User: Which surface of the UPF0102 protein DEI97_010465, from Curtobacterium, does this nanobody cover? Numbering runs sequentially along each chain.

Target: MTNRADRPDVGGALPRRDPRRTTGNVGEDHAVEWLERHGFSIIDRNWRCARGEVDIVARDGDTIVFIEVKTRTGQTTGHPLEAVTPRKLARIRQLVPAWFHAHRDQTARAIRIDCIAVTMIADHVAIEHVEALG

Starting nanobody: QVQLVESGGALVQPGGSLRLSCAASGFSFSDGGFRWYRQAPGKEREWVAYINSAGTYTSYEDSVKGRFTISRDDARNTVYLQMNSLKPEDTAVYYCAKLNWRTRDTYSLSWGQGTQVTVSS

Computed backbone of the complex, before any changes:
Amino acid sequence: MTNRADRPDVGGALPRRDPRRTTGNVGEDHAVEWLERHGFSIIDRNWRCARGEVDIVARDGDTIVFIEVKTRTGQTTGHPLEAVTPRKLARIRQLVPAWFHAHRDQTARAIRIDCIAVTMIADHVAIEHVEALG
Amino acid sequence: QVQLVESGGALVQPGGSLRLSCAASGFSFSDGGFRWYRQAPGKEREWVAYINSAGTYTSYEDSVKGRFTISRDDARNTVYLQMNSLKPEDTAVYYCAKLNWRTRDTYSLSWGQGTQVTVSS
């Protein structure tokens, strides 16, 4: 659910028009489609605070899941999508208390940090969901 | 398989409004989200708007946010793009695209033939 209307409204500076950001939004929309098909409920997108940004926050039953989305387009790269680094994981983990502070109506028995890798080649989309990065 | 037919494209003046329709025929209208794209002459096709399969989430390209609204009417198997405050730079062929799931983790896009929107004074 997007309580922030037509474009997810994130904290911090308003985004500027950027072709790579537009491509990233398309990739995140594919992740949303996959998540909802697989039983998640979307709570937040592109949420920002002083410590950083998280791409998607979703509920999976009693678990709130903080999701990093990685996107690849075209057929030009020979490299697989990179795993989320330990540094990135640490940054996302540091966002969790700030997110709950800002969302006092949300409770959970557990939290999890996941990655969704979106590969877009021509008209095909493939999703890899990596659960519980740590 | 899904067949998509866009309609409603027209010549309009700057500041005007237009509603595009995308009529979907097929058995999987509710299974997958929809997107609008547009392509101006000589330019790449660019994403405009997205609505998920449940109709609970929408997103928009920055230049159309606040002016365009995507919606769906599942009873009529139709997706709409309401375009307000049209500008000459909105001139393009507008395409509807639907996500078709192939496996649990893969899908492909199906495209309509497009409808022309021209904004000029």
């Amino acid at each position: 659910m997007t309580n922030r209307a037509d474009r997810p409204d994130v904290g911090g500076a308003l985004p500027r028009r950027d072709p790579r950001r537009t491509t990233g939004n398309v990739g995140e929309d594919h992740a949303v489609e996959w998540l909802e098909r697989h039983g998640f409920s979307i709570i937040d997108r592109n949420w920002r605070c002083a410590r950083g940004e998280v791409d998607i926050v979703a509920r999976d039953g009693d678990t709130i899941v903080f999701i990093e989305v990685k996107t690849r387009t075209g057929q030009t790269t020979g490299h697989p999508l990179e795993a989320v680094t330990p540094r990135k994981l640490a940054r996302i983990r540091q966002l969790v208390p700030a997110w709950f502070h800002a969302h006092r109506d949300q409770t959970a028995r557990a939290i999890r940090i996941d990655c969704i890798a979106v590969t877009m080649i021509a008209d095909h989309v493939a999703i890899e969901h990596v659960e519980a990065l740590g | 398989q899904v067949q998509l037919v866009e309609s409603g494209g027209a010549l309009v003046q700057p500041g005007g409004s237009l509603r595009l329709s995308c009529a979907a025929s097929g058995f999987s209208f509710s299974d997958g989200g929809f997107r609008w794209y547009r392509q101006a002459p000589g330019k790449e096709r660019e994403w405009v708007a997205y609505i998920n399969s449940a109709g609970t989430y929408t997103s928009y390209e920055d230049s159309v946010k606040g002016r365009f609204t995507i919606s769906r009417d599942d009873a009529r198997n139709t997706v709409y793009l309401q375009m307000n405050s049209l500008k000459p730079e909105d001139t393009a062929v507008y395409y509807c695209a639907k996500l078709n799931w192939r496996t649990r983790d893969t899908y492909s896009l199906s495209w309509g033939q497009g409808t022309q929107v021209t904004v000029s004074s």

Expert: It covers a helical face running from target Asn25 to His38, along with nearby Arg45 and the stretch from Asp123 to Ile127. All three CDR loops meet the helix, and CDR3 also pairs its backbone with that last stretch. Every statement about binding here comes from a computed assessment of a modelled structure, with nothing measured.

User: With the starting design as the baseline, what does N52H do in the first round?

Expert: Predicted binding is weaker. Asn52 in CDR2 rests against target Glu36 and hydrogen bonds to it. The bulkier histidine ring may not reproduce that geometry, though the variant cannot be placed reliably enough to tell.

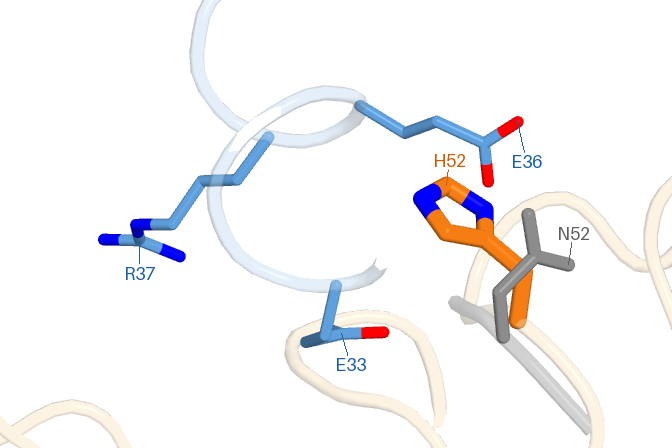
N52H, with the old side chain gray, the new one orange, and target Glu33, Glu36 and Arg37 blue. Here and below, any dashes link polar atoms that lie close in one sampled model; the description keeps to bonds found in a majority of the models.

User: What about S53R with S59Y?

Expert: The pair comes out behind in the prediction. In CDR2, Ser53 only grazes target Glu33, while Ser59 hydrogen bonds to target Asp29. Tyrosine may be too large to keep that bond, but the new contacts are uncertain and this round cannot separate the substitutions.

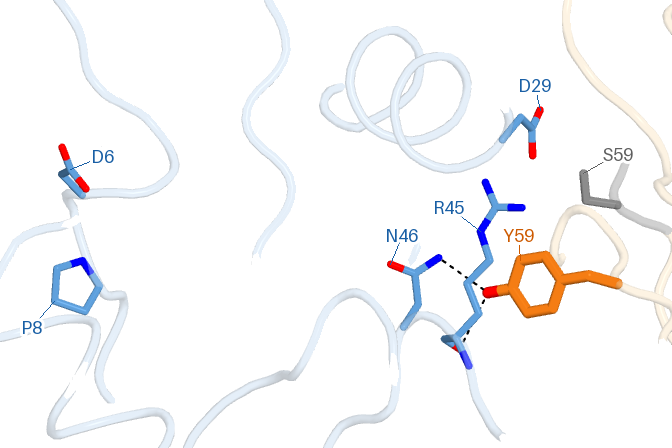
S59Y, with target Asp29, Arg45 and Asn46 among the residues drawn.

User: And D105G with Y107F?

Expert: Predicted affinity falls. In CDR3, Asp105 hydrogen bonds to target Trp34 and Tyr107 to target His30, while their backbones pair with target Ile127 and Val125, respectively. The variant has no dependable placement. Glycine may loosen the loop and phenylalanine lacks the hydroxyl, so either could contribute.

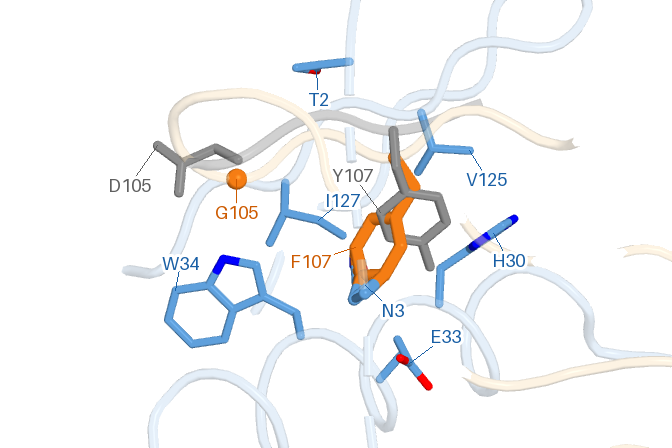
D105G and Y107F, with target His30, Glu33, Trp34, Val125 and Ile127.

User: How does L99V fare?

Expert: Predicted binding is much stronger, and this becomes the baseline. Both leucine and valine at this CDR3 position lie against target Glu33, but the nanobody shifts. Binder Ser108 now meets target His124, while binder Arg35 loses its hydrogen bond to the target Val26 backbone and binder Trp47 leaves target Asn25. The shorter side chain may allow better seating, although these contacts alone do not explain so large a gain.

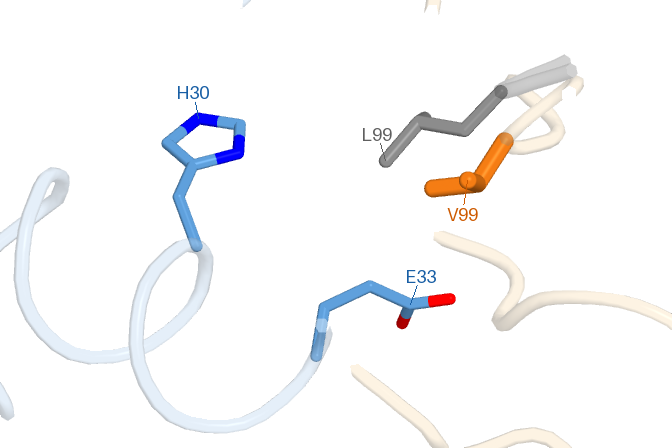
L99V, with target His30 and Glu33.

User: What happens with G33A?

Expert: It is predicted to weaken binding greatly. Gly33 in CDR1 hydrogen bonds through its backbone to target Glu33. The alanine variant's position is unresolved, but plausibly even a methyl group crowds this close approach or disturbs the loop's shape.

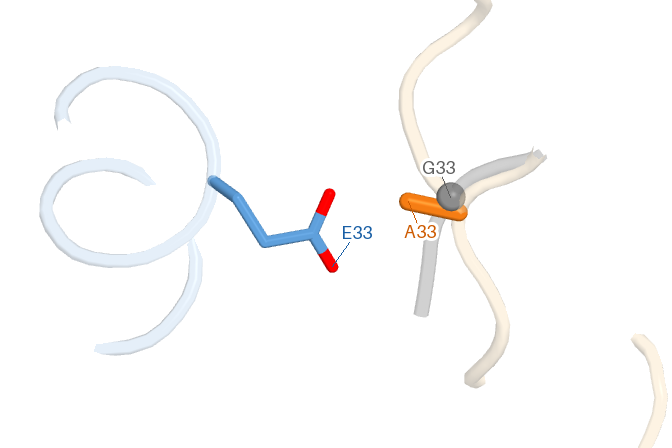
G33A laid onto the baseline's pose, with target Glu33.

User: And D31Y together with G32K?

Expert: Predicted affinity falls sharply. In CDR1, Asp31 forms a salt bridge with target Arg37, and Gly32 hardly reaches target Glu33. Removing an acid and adding a base near that arginine could be unfavorable, as could losing glycine's flexibility. With two substitutions and no trustworthy structure, the cause stays open.

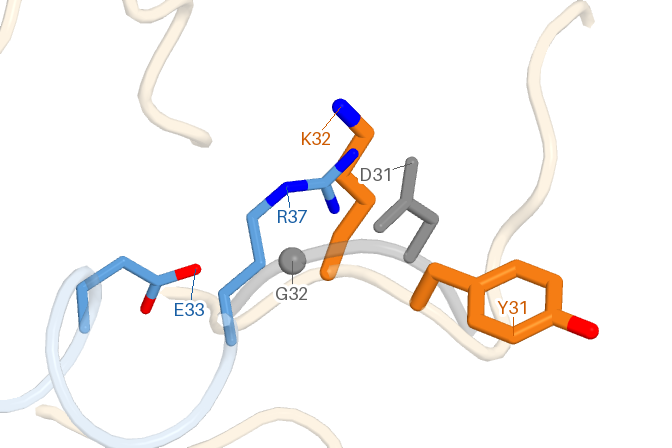
D31Y and G32K laid onto the baseline's pose, with target Glu33 and Arg37.

User: What does W101Y do?

Expert: It comes out far behind in the prediction. Trp101 in CDR3 hydrogen bonds to target Glu33 and presses against target Glu33, Trp34 and Arg37. Tyrosine keeps all of this except the Trp34 contact, and the nanobody shifts. The broader indole ring is probably needed to span this patch.

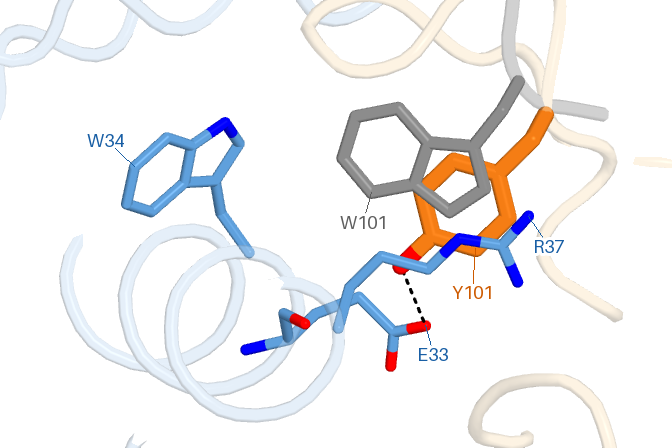
W101Y, with target Glu33, Trp34 and Arg37.

User: What about S53R alone?

Expert: Predicted affinity rises, so S53R joins L99V in the baseline. Binder Ser53 has no consistent partner, whereas Arg53 makes a backbone hydrogen bond to target Glu36. As the nanobody moves, its Glu61 gains a salt bridge with target Arg17, its Asp31 loses the one with target Arg37, and its Arg35 stops packing against target His30.

A positive side chain plausibly suits this acidic part of the helix. The result also points to S59Y as the earlier pair's problem, though the baseline differs between those rounds.

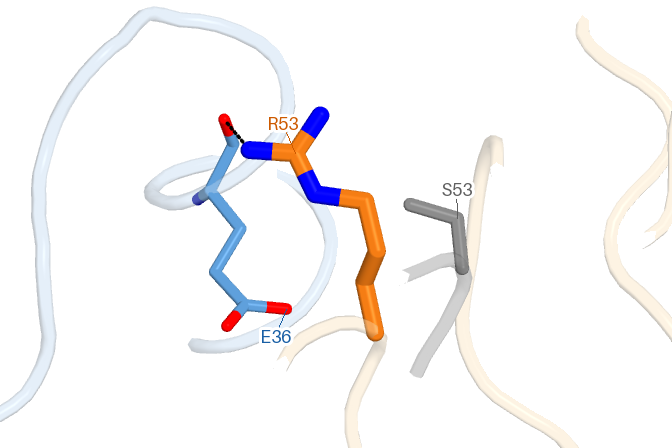
S53R, with target Glu36.

User: How do R35L and L109F do together?

Expert: Predicted binding is far weaker. Arg35 in CDR1 hydrogen bonds to target His30, and Leu109 in CDR3 pairs backbones with target Asp123. Leucine cannot supply arginine's bond or charge, and phenylalanine might crowd the pairing. No reliable arrangement emerges, and neither substitution can be singled out.

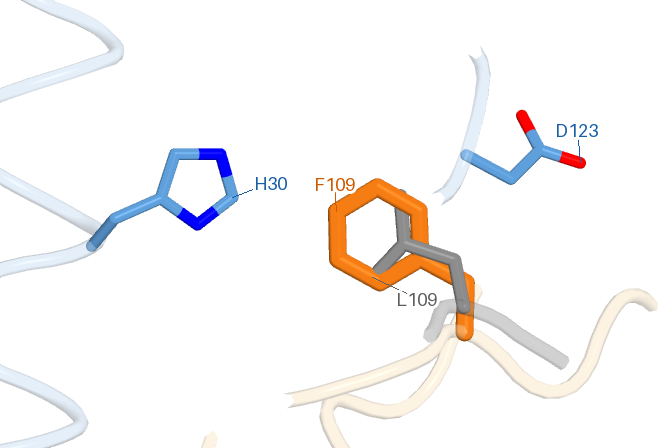
L109F laid onto the baseline's pose, with target His30 and Asp123.

User: And S59T with R102K?

Expert: Predicted affinity is essentially unchanged, so the baseline stays. Binder Thr59 keeps serine's hydrogen bond to target Asp29 and adds packing against that residue and target Arg45. In CDR3, Arg102 only brushes target His124, and Lys102 finds no lasting contact. Both conservative substitutions seem tolerated, unless their effects cancel.

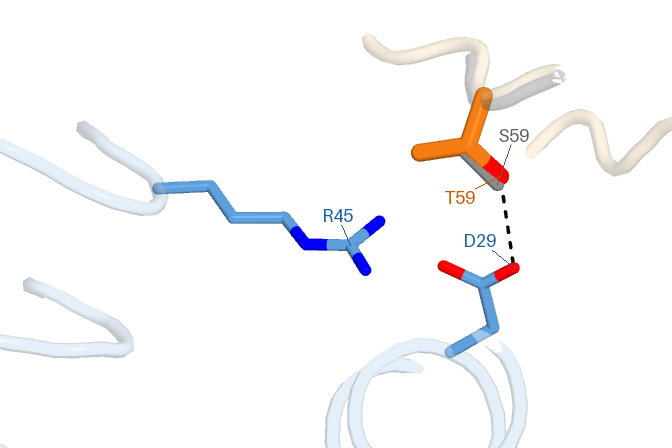
S59T, with target Asp29 and Arg45.

User: What comes of R102L with Y107F?

Expert: The pair is predicted to strengthen binding, and both enter the baseline. Binder Leu102 settles against target His124, which arginine scarcely reaches. Binder Phe107 keeps its packing with target His30 and Val125 and its backbone pairing, but gives up the His30 hydrogen bond and the contact with target Glu33.

Elsewhere, binder Arg104 gains a hydrogen bond to target His38, binder Leu109 and Trp111 lose theirs to target Asp123, and binder Ser108 leaves target His124. Better nonpolar packing may outweigh the losses, but the credit belongs to the pair.

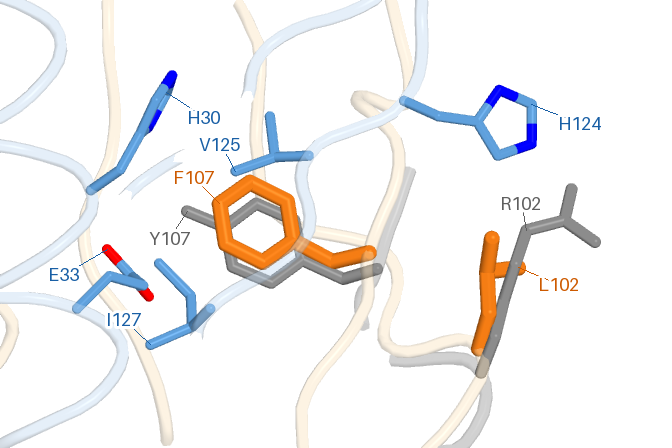
R102L and Y107F, with target His30, Glu33, His124, Val125 and Ile127.

User: What does S108N do?

Expert: It comes out level in the prediction and is not kept. Ser108 in CDR3 skims target Asp123, and asparagine only adds an equally faint touch on target His124.

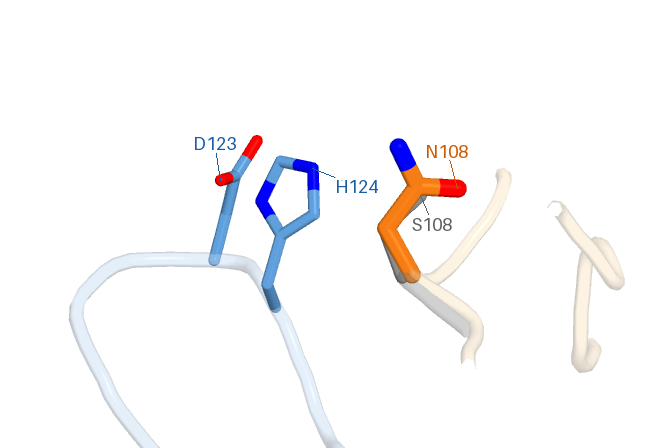
S108N, with target Asp123 and His124.

User: And S108R?

Expert: Predicted binding again holds steady, so serine stays. Binder Arg108 lies against target Asp123 and His124 and forms a salt bridge with the aspartate, while binder Glu89 picks up target Leu14. The contacts do not explain the lack of gain; perhaps ordering and desolvating arginine costs as much as the bridge returns.

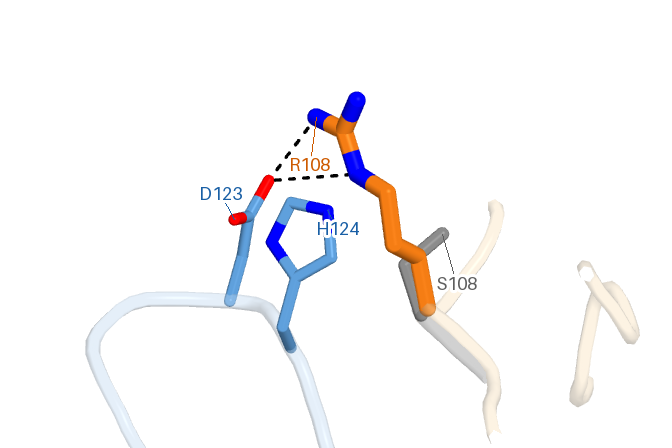
S108R, with target Asp123 and His124.

User: How about T58Y?

Expert: Predicted affinity is about the same, and threonine remains. Either residue at this CDR2 position hydrogen bonds to target Arg45 through its backbone, which probably explains why the side chain matters little.

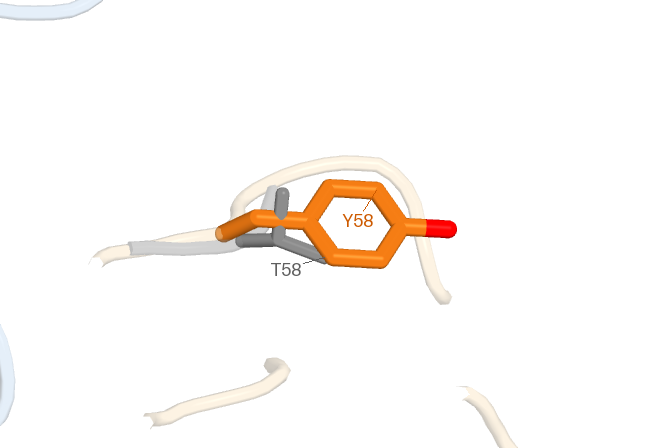
T58Y, with no target residue near enough to draw.

User: What happens with Y50R?

Expert: Predicted affinity falls steeply. Tyr50 in CDR2 lies across target Asp29 and Val32 and hydrogen bonds to target Glu33. Arginine forms salt bridges with target Glu33 and Glu36 but loses the Val32 contact. Although other binder aromatics gain packing, binder Arg53 loses its hold on target Glu36. The two arginines may compete for that acid, and charge seems a poor replacement for the ring's fit.

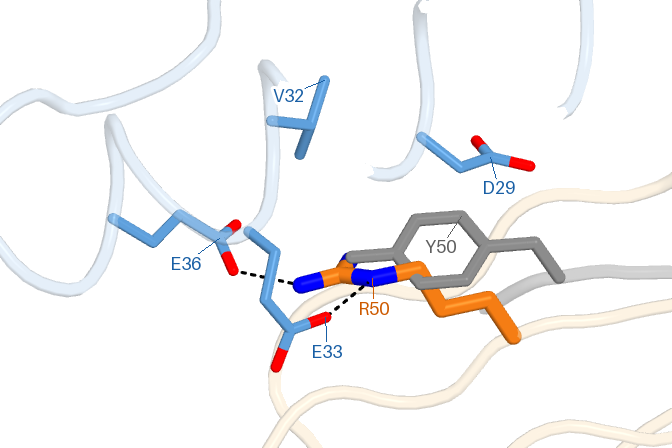
Y50R, with target Asp29, Val32, Glu33 and Glu36.

User: And R53S?

Expert: It lands far behind the baseline in the prediction. In this baseline, binder Arg53 packs against target Glu36 and hydrogen bonds with it through both backbone and side chain, while serine makes no stable contact. Binder Ala54, Thr58 and Arg104 also lose hydrogen bonds. Binder Asp31 regains its salt bridge with target Arg37 and some CDR3 packing returns, without making up the difference. Arginine therefore appears to help position the wider interface.

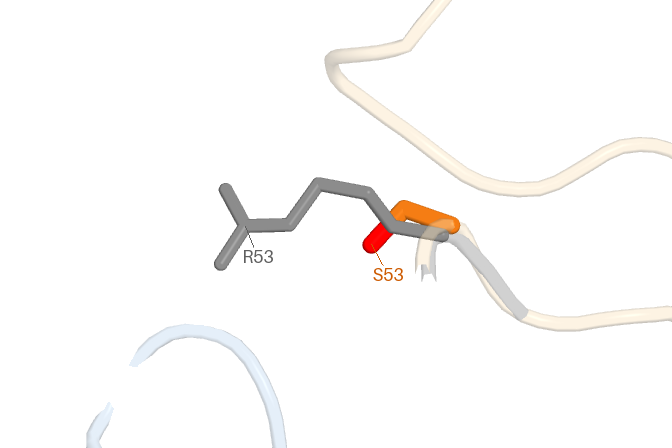
R53S, with the old binder laid onto the new pose and no target residue near enough to draw.

User: Which design is best overall?

Expert: The one carrying S53R, L99V, R102L and Y107F, whose predicted binding is far stronger than the starting design's, with a confidently modelled interface.

Sequence: QVQLVESGGALVQPGGSLRLSCAASGFSFSDGGFRWYRQAPGKEREWVAYINRAGTYTSYEDSVKGRFTISRDDARNTVYLQMNSLKPEDTAVYYCAKVNWLTRDTFSLSWGQGTQVTVSS

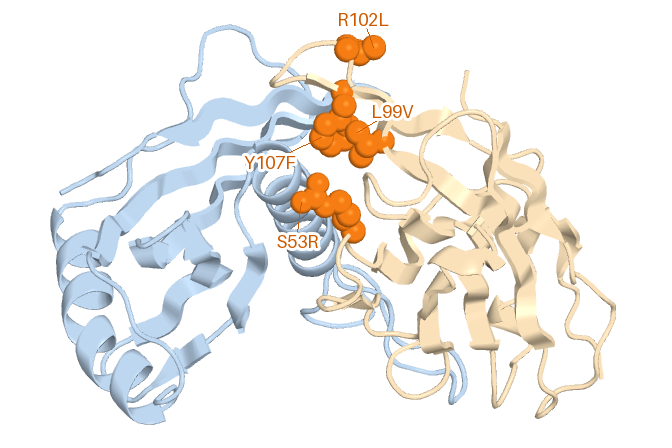
The whole final complex, with the target pale blue, the binder pale orange, and side chains that differ from the start as orange spheres.

User: What does this target want from a binder?

Expert: Along the helix, the predictions favor a close fit around target Glu33: glycine at binder position 33, compact valine at 99, tyrosine at 50 and broad tryptophan at 101. They favor binder Asn52 and Arg53 at target Glu36, and a small hydroxyl side chain at binder position 59 for target Asp29. Binder Arg35 and Asp105 also look worth keeping, though each is changed only within a pair.

Along the target strand, they favor preserving CDR3's backbone pairing with target Val125 and Ile127, with nonpolar Leu102 and Phe107 together on the binder. The substitutions tried at binder positions 58 and 108 make little difference. The predictions argue against adding bulk at binder position 33, changing 31 and 32 together to large residues, shrinking the ring at 101, or trading Tyr50 for arginine merely because the helix is acidic.